Q: The target is an HTH luxR-type domain-containing protein from Sphingobacteriaceae.

Target sequence: MPTLTKFEKLLIKKLKEGKTQREISEDFFTEGIKPHSLSSVEKHLTTLRAKFGAKTMFHLGVMVARNKAV

Starting nanobody, numbered sequentially along the chain: QVQLVESGGSLVQPGGSLRLSCAASGRTSIIQTVGWFRQAPGKEREFVAAIILSDGSTNYADSAKGRFTLSRDNTKNTVYLQMNSLKPDDTAVYYCAAAEIIIDGRNERLYDYWGQGTQVTVSS

Predicted structure:
């Protein structure tokens, strides 16, 4: 289990809800969570994939689904 | 975890000034945002001000703008709320709160840690 920031845990939560990157950006803006720009969300998703050793968003989804700690 | 301790609350006359302190201890490196809230008797707790520690940017409630100023001392893990031109309506218990994420600070539900509060009383 890689070490995740609270922001990264929120990203995973939104992804599990079926949200697109744009929808995550919009949700964070509405909720007052920063960063919330689409480019910032994309950058953090890249970091998140690297932490899991995932090459694609689908690969990340598989790894997250197998890891019951998230 | 993180522990927050407020101090500096006291009785002051209208027009007076106070500086509140919020000292953080424990795993302070995870704190991204510090906020101040207040609750007057019989009222809901309301946002006062917040500071984002990474860049020092601040947000203030309308009731605080122009009178209250947030600052910080990173060497002491302490955030200060300087309150000037105090009015009886400012009488409340003031709470410090901290979040592990960067937020604009207004939504109290996004804060992870809370202090126990310090009483500010503005009375002639």
């Amino acid at each position: 289990m890689p070490t995740l920031t609270k922001f990264e845990k929120l990203l995973i939560k939104k992804l599990k809800e079926g949200k697109t990157q744009r929808e995550i950006s919009e949700d964070f803006f509405t909720e007052g969570i920063k960063p919330h720009s689409l480019s910032s969300v994309e950058k953090h998703l890249t970091t998140l994939r690297a932490k899991f050793g995932a090459k694609t968003m689908f690969h990340l989804g598989v790894m997250v689904a197998r890891n019951k700690a998230v | 975890q993180v522990q927050l301790v407020e101090s500096g609350g006291s009785l002051v006359q209208p027009g007076g000034s106070l500086r509140l302190s919020c000292a953080a201890s424990g795993r302070t490196s995870i704190i991204q945002t510090v906020g101040w809230f207040r609750q007057a008797p019989g009222k809901e707790r309301e946002f006062v001000a917040a500071i984002i520690l990474s860049d020092g940017s601040t947000n203030y409630a309308d009731s605080a703008k122009g009178r209250f100023t947030l600052s910080r001392d990173n060497t002491k893990n302490t955030v200060y709320l300087q309150m000037n031109s105090l009015k009886p309506d400012d009488t409340a218990v003031y709470y410090c709160a901290a979040a592990e994420i960067i937020i604009d600070g207004r939504n109290e539900r996004l804060y992870d840690y809370w202090g126990q509060g310090t009483q500010v009383t503005v009375s002639s």

A: All structures and outcomes here are computed rather than measured, with each sequence change judged by how a prediction model rates the interface.

Q: What happens with I102->Y and D112->Y, both in the nanobody's CDR3 loop?

A: The variant is predicted to bind worse. I102 lies against target K34, sharing a backbone hydrogen bond with it, and D112 forms a salt bridge with target K6. With the two tyrosines, the nanobody cannot be placed reliably, and either could be responsible.

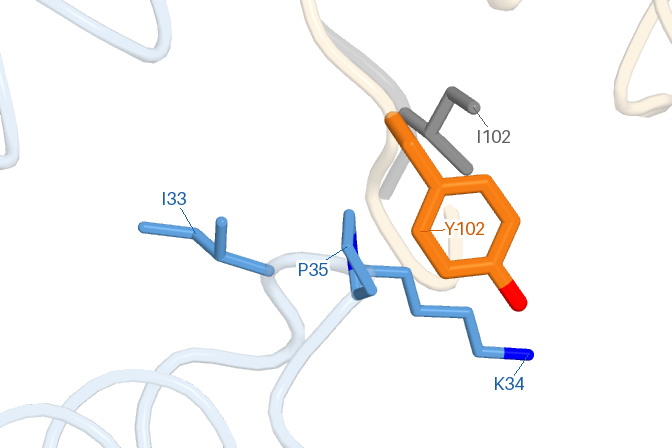
I102->Y is overlaid on the earlier pose near target I33, K34 and P35, with the old side chain gray, the new one orange and target residues blue. Only one of the repeated predictions is pictured each time, with dashes for its possible hydrogen bonds; the text counts only contacts that most of the models share.

Q: And D112->Q alone?

A: It also ranks worse than the start, and its position on the target is uncertain. Glutamine is polar but uncharged, so it cannot keep the salt bridge to target K6. That charge pair probably helps anchor the loop.

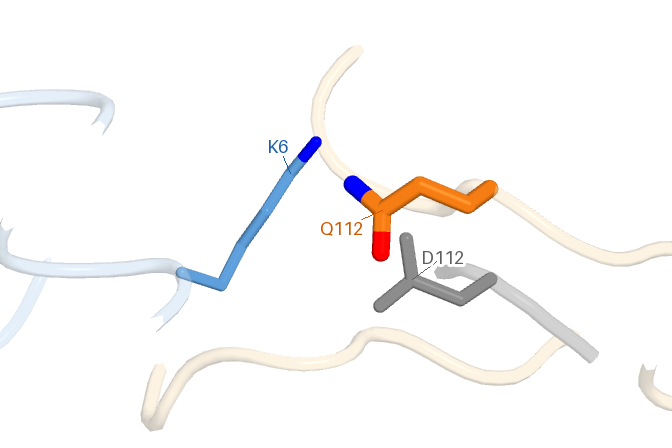
D112->Q is shown with target K6.

Q: What about I101->L with L110->Y, again in CDR3?

A: This is a far better predicted binder and becomes the best design so far. L110 only grazes target K6, E31 and I33, whereas tyrosine rests against E31 and I33 and hydrogen-bonds to E31. At 101, leucine keeps target K6 and F7 but gives up isoleucine's contact with L10 and I33. The tyrosine's ring and hydroxyl offer a plausible explanation, though this round cannot separate the replacements.

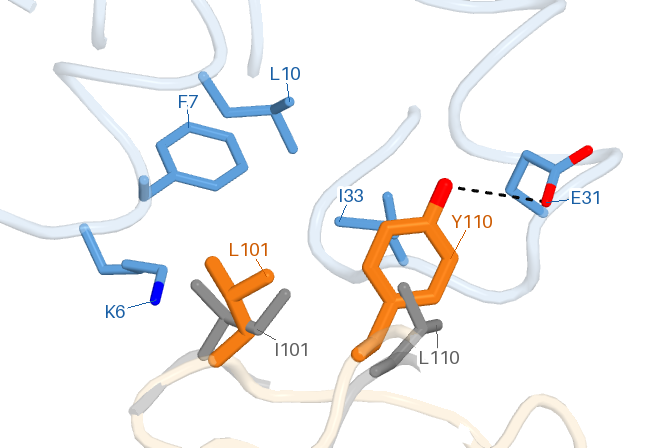
I101->L and L110->Y appear among target K6, F7, L10, E31 and I33.

Q: Building on that, how do L101->V and R109->V in CDR3 fare?

A: The pair is inferior by the score. The smaller valine at 101 still touches target K6 and F7, and nanobody Y110 now reaches target L10. However, valine at 109 makes no lasting contact where arginine forms a salt bridge with target E31, which may be the cost.

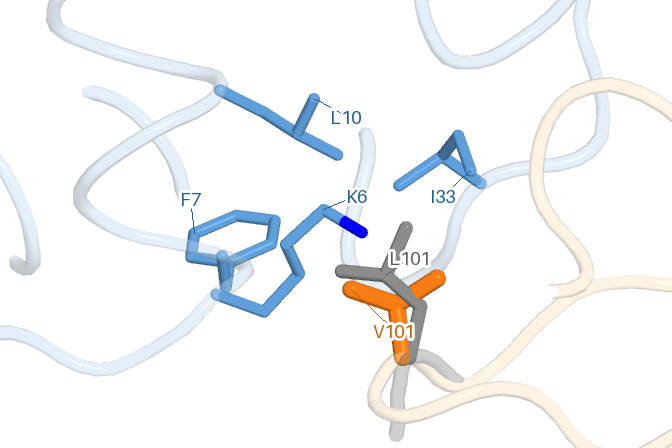
L101->V is shown beside target K6, F7, L10 and I33.

Q: What comes of I52->T in CDR2, together with I103->N and Y110->A in CDR3?

A: The design ranks far worse, with no dependable binding arrangement. I52 only brushes target K34, but I103 and Y110 both lie against target I33. Polar asparagine and tiny alanine would cover that hydrophobic side chain poorly, and alanine cannot hydrogen-bond to target E31 as the tyrosine does.

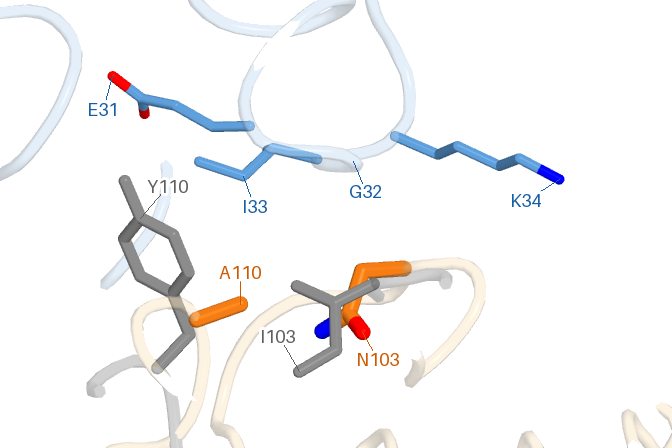
I103->N and Y110->A are drawn with target E31, G32, I33 and K34.

Q: Suppose I52->T comes with I103->T and R109->K instead?

A: That combination is predicted to bind better, and all three replacements are carried forward. T52 loses the faint contact with target K34. T103, branched like isoleucine, stays against target I33. K109 keeps a positive charge but only skims target E31, in place of arginine's salt bridge. These contacts do not explain the gain.

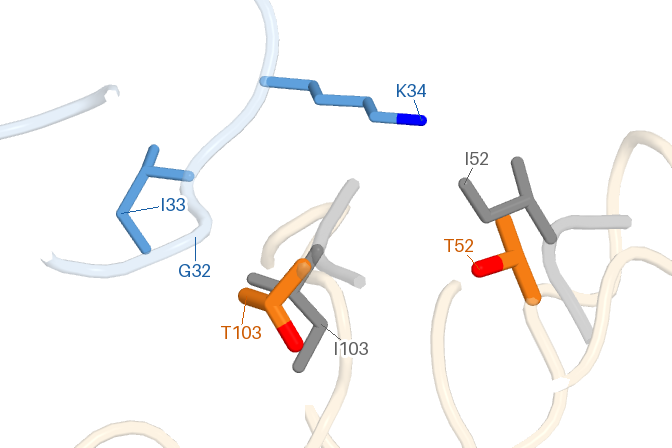
I103->T and I52->T are shown with target G32, I33 and K34.

Q: How does the next round go, with L101->I and D104->E in CDR3?

A: It gives a far poorer predicted binder. Isoleucine adds target L10 to leucine's contacts with K6 and F7. The longer glutamate keeps aspartate's contact and backbone hydrogen bond with target G32 and also touches K34. Meanwhile, nanobody T103 leaves target I33 and hydrogen-bonds to the G32 backbone. That shift may matter, but the added contacts evidently do not ensure a better fit.

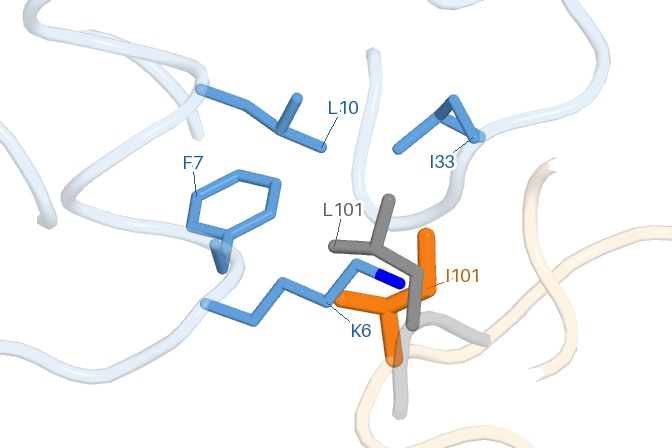
L101->I appears with target K6, F7, L10 and I33.

Q: What does N107->L in CDR3 do?

A: It is superior by the score and joins the best design so far. Asparagine hardly meets target E31, while leucine settles against it, and nanobody L101 now reaches target L10 too. A glutamate has a nonpolar stretch before its charged tip, which may be what suits leucine.

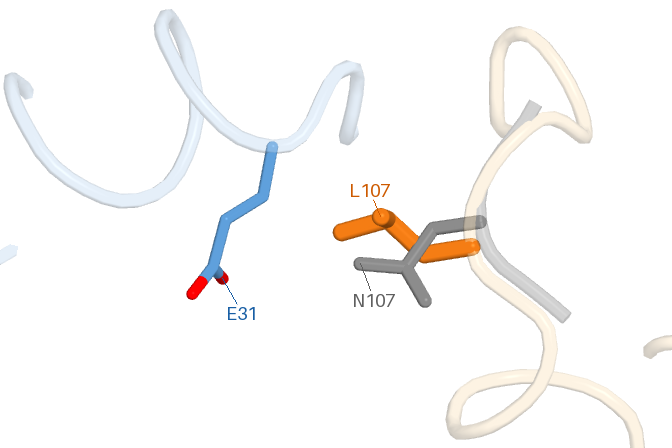
N107->L is shown beside target E31.

Q: And Y110->E?

A: The nanobody is predicted to bind far worse and has no well-defined placement. By now Y110 contacts target L10, E31 and I33 and hydrogen-bonds to E31. Glutamate removes the ring and would put a negative charge beside both an acid and a hydrophobic patch, probably a poor match for each.

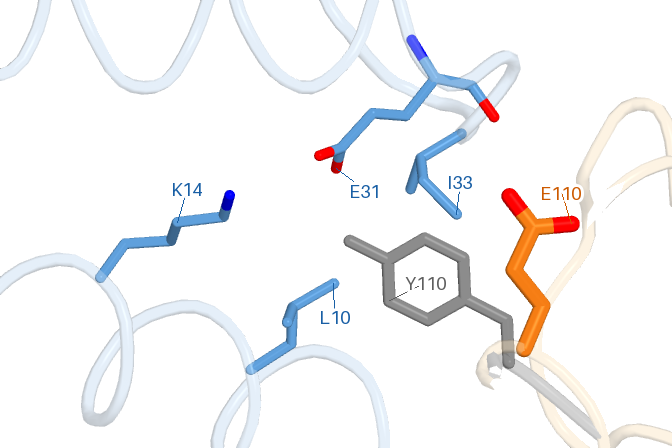
Y110->E is superimposed on the earlier pose by target L10, K14, E31 and I33.

Q: What if L101->Y, D104->N and L107->D come together?

A: They rank far worse, leaving the complex uncertain. Tyrosine may be too bulky where L101 meets target K6, F7 and L10. Asparagine removes the charge from D104, which sits against target G32, and aspartate at 107 could repel target E31 where leucine rests on it. No single replacement can be blamed.

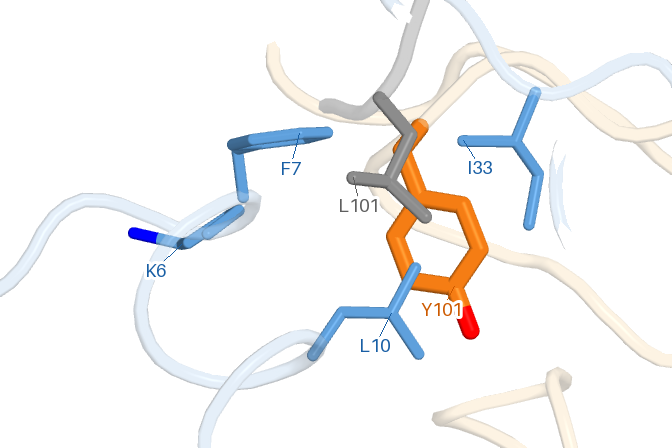
L101->Y is drawn with target K6, F7, L10 and I33.

Q: How about L107->T by itself?

A: It is a poorer predicted binder. Threonine trades leucine's contact with target E31 for a hydrogen bond to that residue's backbone. Since leucine also outranks asparagine here, nonpolar coverage seems more useful than a small polar group.

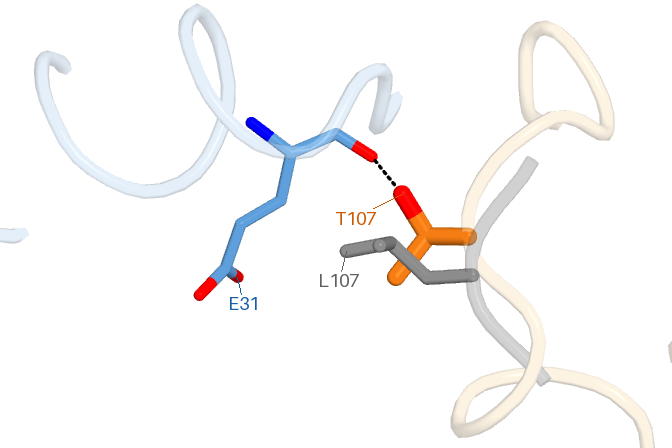
L107->T appears next to target E31.

Q: What is the result of L101->Y with D104->Y?

A: The variant is far inferior by the score, and the prediction cannot settle where it sits. Large rings replace the leucine against target K6, F7 and L10 and the short aspartate against target G32. Crowding at either site could disturb the loop, including its backbone hydrogen bond to G32.

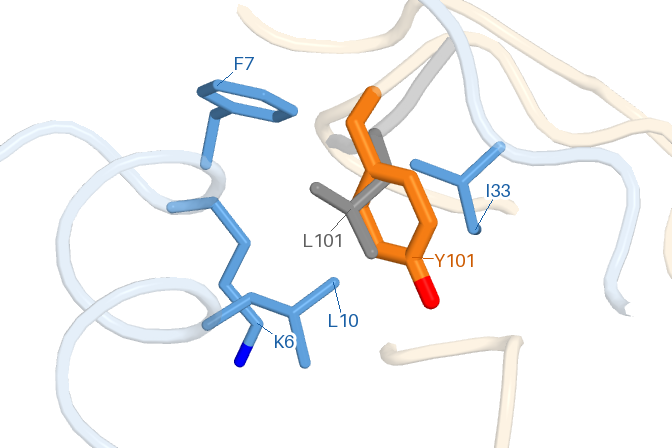
L101->Y is laid over the earlier pose near target K6, F7, L10 and I33.

Q: And L101->G with K109->R?

A: This design ranks far worse, again without a trustworthy placement. Glycine has no side chain to cover target K6, F7 and L10 as leucine does, and it may loosen the loop. K109 forms a salt bridge with target E31 in the best design so far, and arginine preserves the charge needed for that.

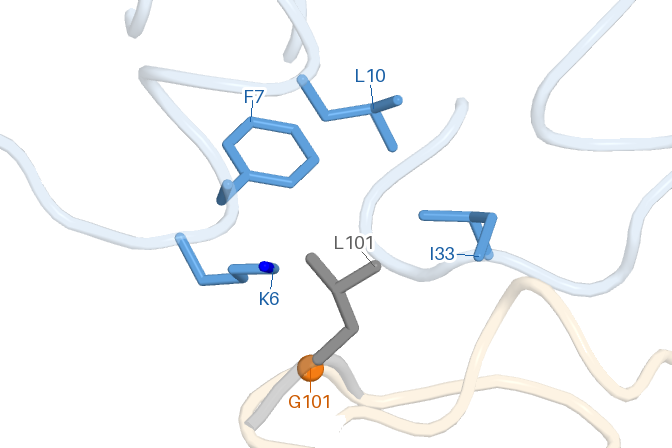
L101->G is overlaid on the earlier pose with target K6, F7, L10 and I33.

Q: What does K109->R do alone?

A: It ranks about the same, so lysine stays. Both side chains form the salt bridge with target E31, suggesting that either positive residue serves. This also points to the glycine as the cause of the previous round's drop.

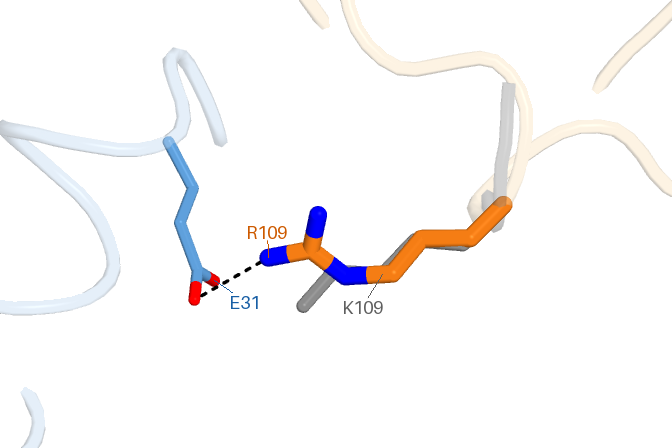
K109->R is shown with target E31.

Q: How does Y110->V fare?

A: It is predicted to bind far worse. Valine only grazes target E31, losing the tyrosine's hydrogen bond and its contact with L10 and I33. Nanobody L101 shifts from target L10 to I33, and T103 leaves I33 to hydrogen-bond with the target's G32 backbone. Hydrophobicity alone seems insufficient at 110 without tyrosine's reach and hydroxyl.

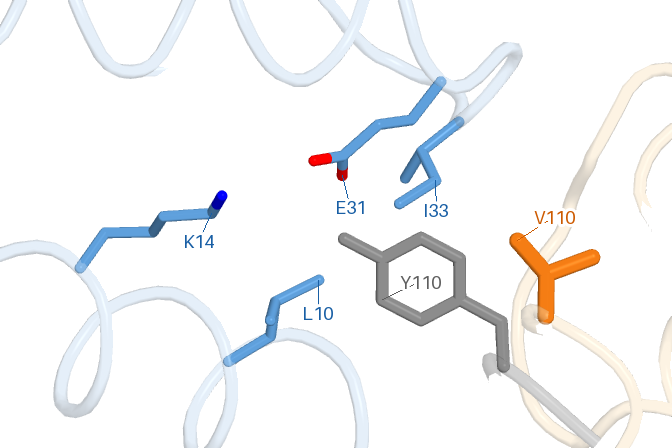
Y110->V appears among target L10, K14, E31 and I33.

Q: What about T103->D?

A: That makes a far poorer predicted binder, with no reliable docking arrangement. Threonine rests against target I33 and offers it a methyl group. Aspartate would instead press a charge against that hydrophobic surface, which is likely costly.

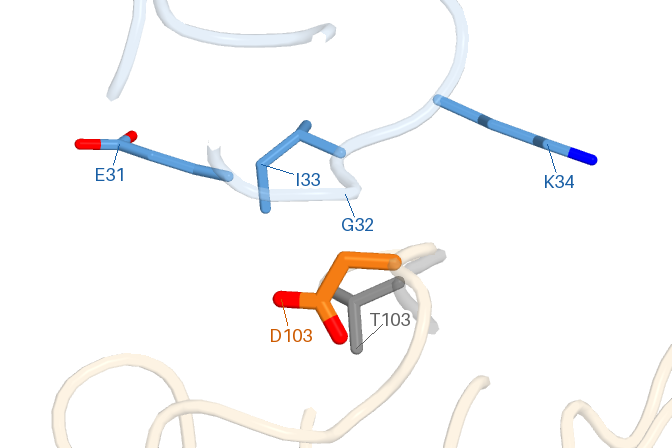
T103->D is superimposed on the earlier pose beside target E31, G32, I33 and K34.

Q: And I102->F?

A: It ranks worse and is not kept. Phenylalanine preserves isoleucine's contact and backbone hydrogen bond with target K34. Elsewhere, nanobody R106 gains a hydrogen bond to the target's T30 backbone, and T103 again swaps target I33 for a hydrogen bond to the G32 backbone. The ring may nudge the loop into a less favorable fit.

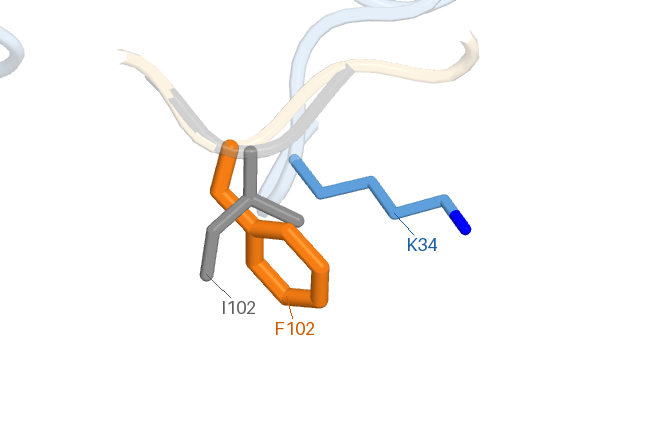
I102->F is shown beside target K34.

Q: Which design is best overall?

A: It is the one carrying I52->T, I101->L, I103->T, N107->L, R109->K and L110->Y. It is predicted to bind far better than the start, and its interface is modelled with confidence.

Final sequence: QVQLVESGGSLVQPGGSLRLSCAASGRTSIIQTVGWFRQAPGKEREFVAAITLSDGSTNYADSAKGRFTLSRDNTKNTVYLQMNSLKPDDTAVYYCAAAELITDGRLEKYYDYWGQGTQVTVSS

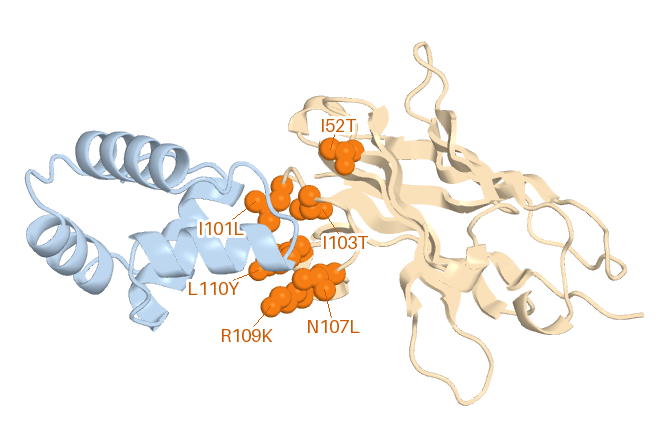
The whole final complex shows the target in pale blue and the nanobody in pale orange, with side chains that differ from the start as orange spheres.

Q: What does this target want from a binder?

A: The predictions favor a CDR3 that covers the target's helical K6, F7, L10 and E31 and follows its G32 to K34 loop. Target K6 is met by nanobody E100 and D112, with a negative charge preferred at 112. Target E31 is best served by leucine at 107, lysine or arginine at 109, and tyrosine at 110, which also covers target L10 and I33.

Leucine at 101 suits target F7 and L10, and an uncharged, branched residue such as threonine at 103 suits target I33. Nanobody I102 and D104 hold the target loop through backbone hydrogen bonds to K34 and G32.

The predictions disfavor shrinking Y110, acids at 103 or 110, small polar residues at 107, glycine at 101 and an aromatic ring at 102. Tyrosine at 101 and replacements at 104 also look unfavorable, although they appear only in combinations. Extra hydrogen bonds to the target's backbone do not appear to make up for lost nonpolar contact.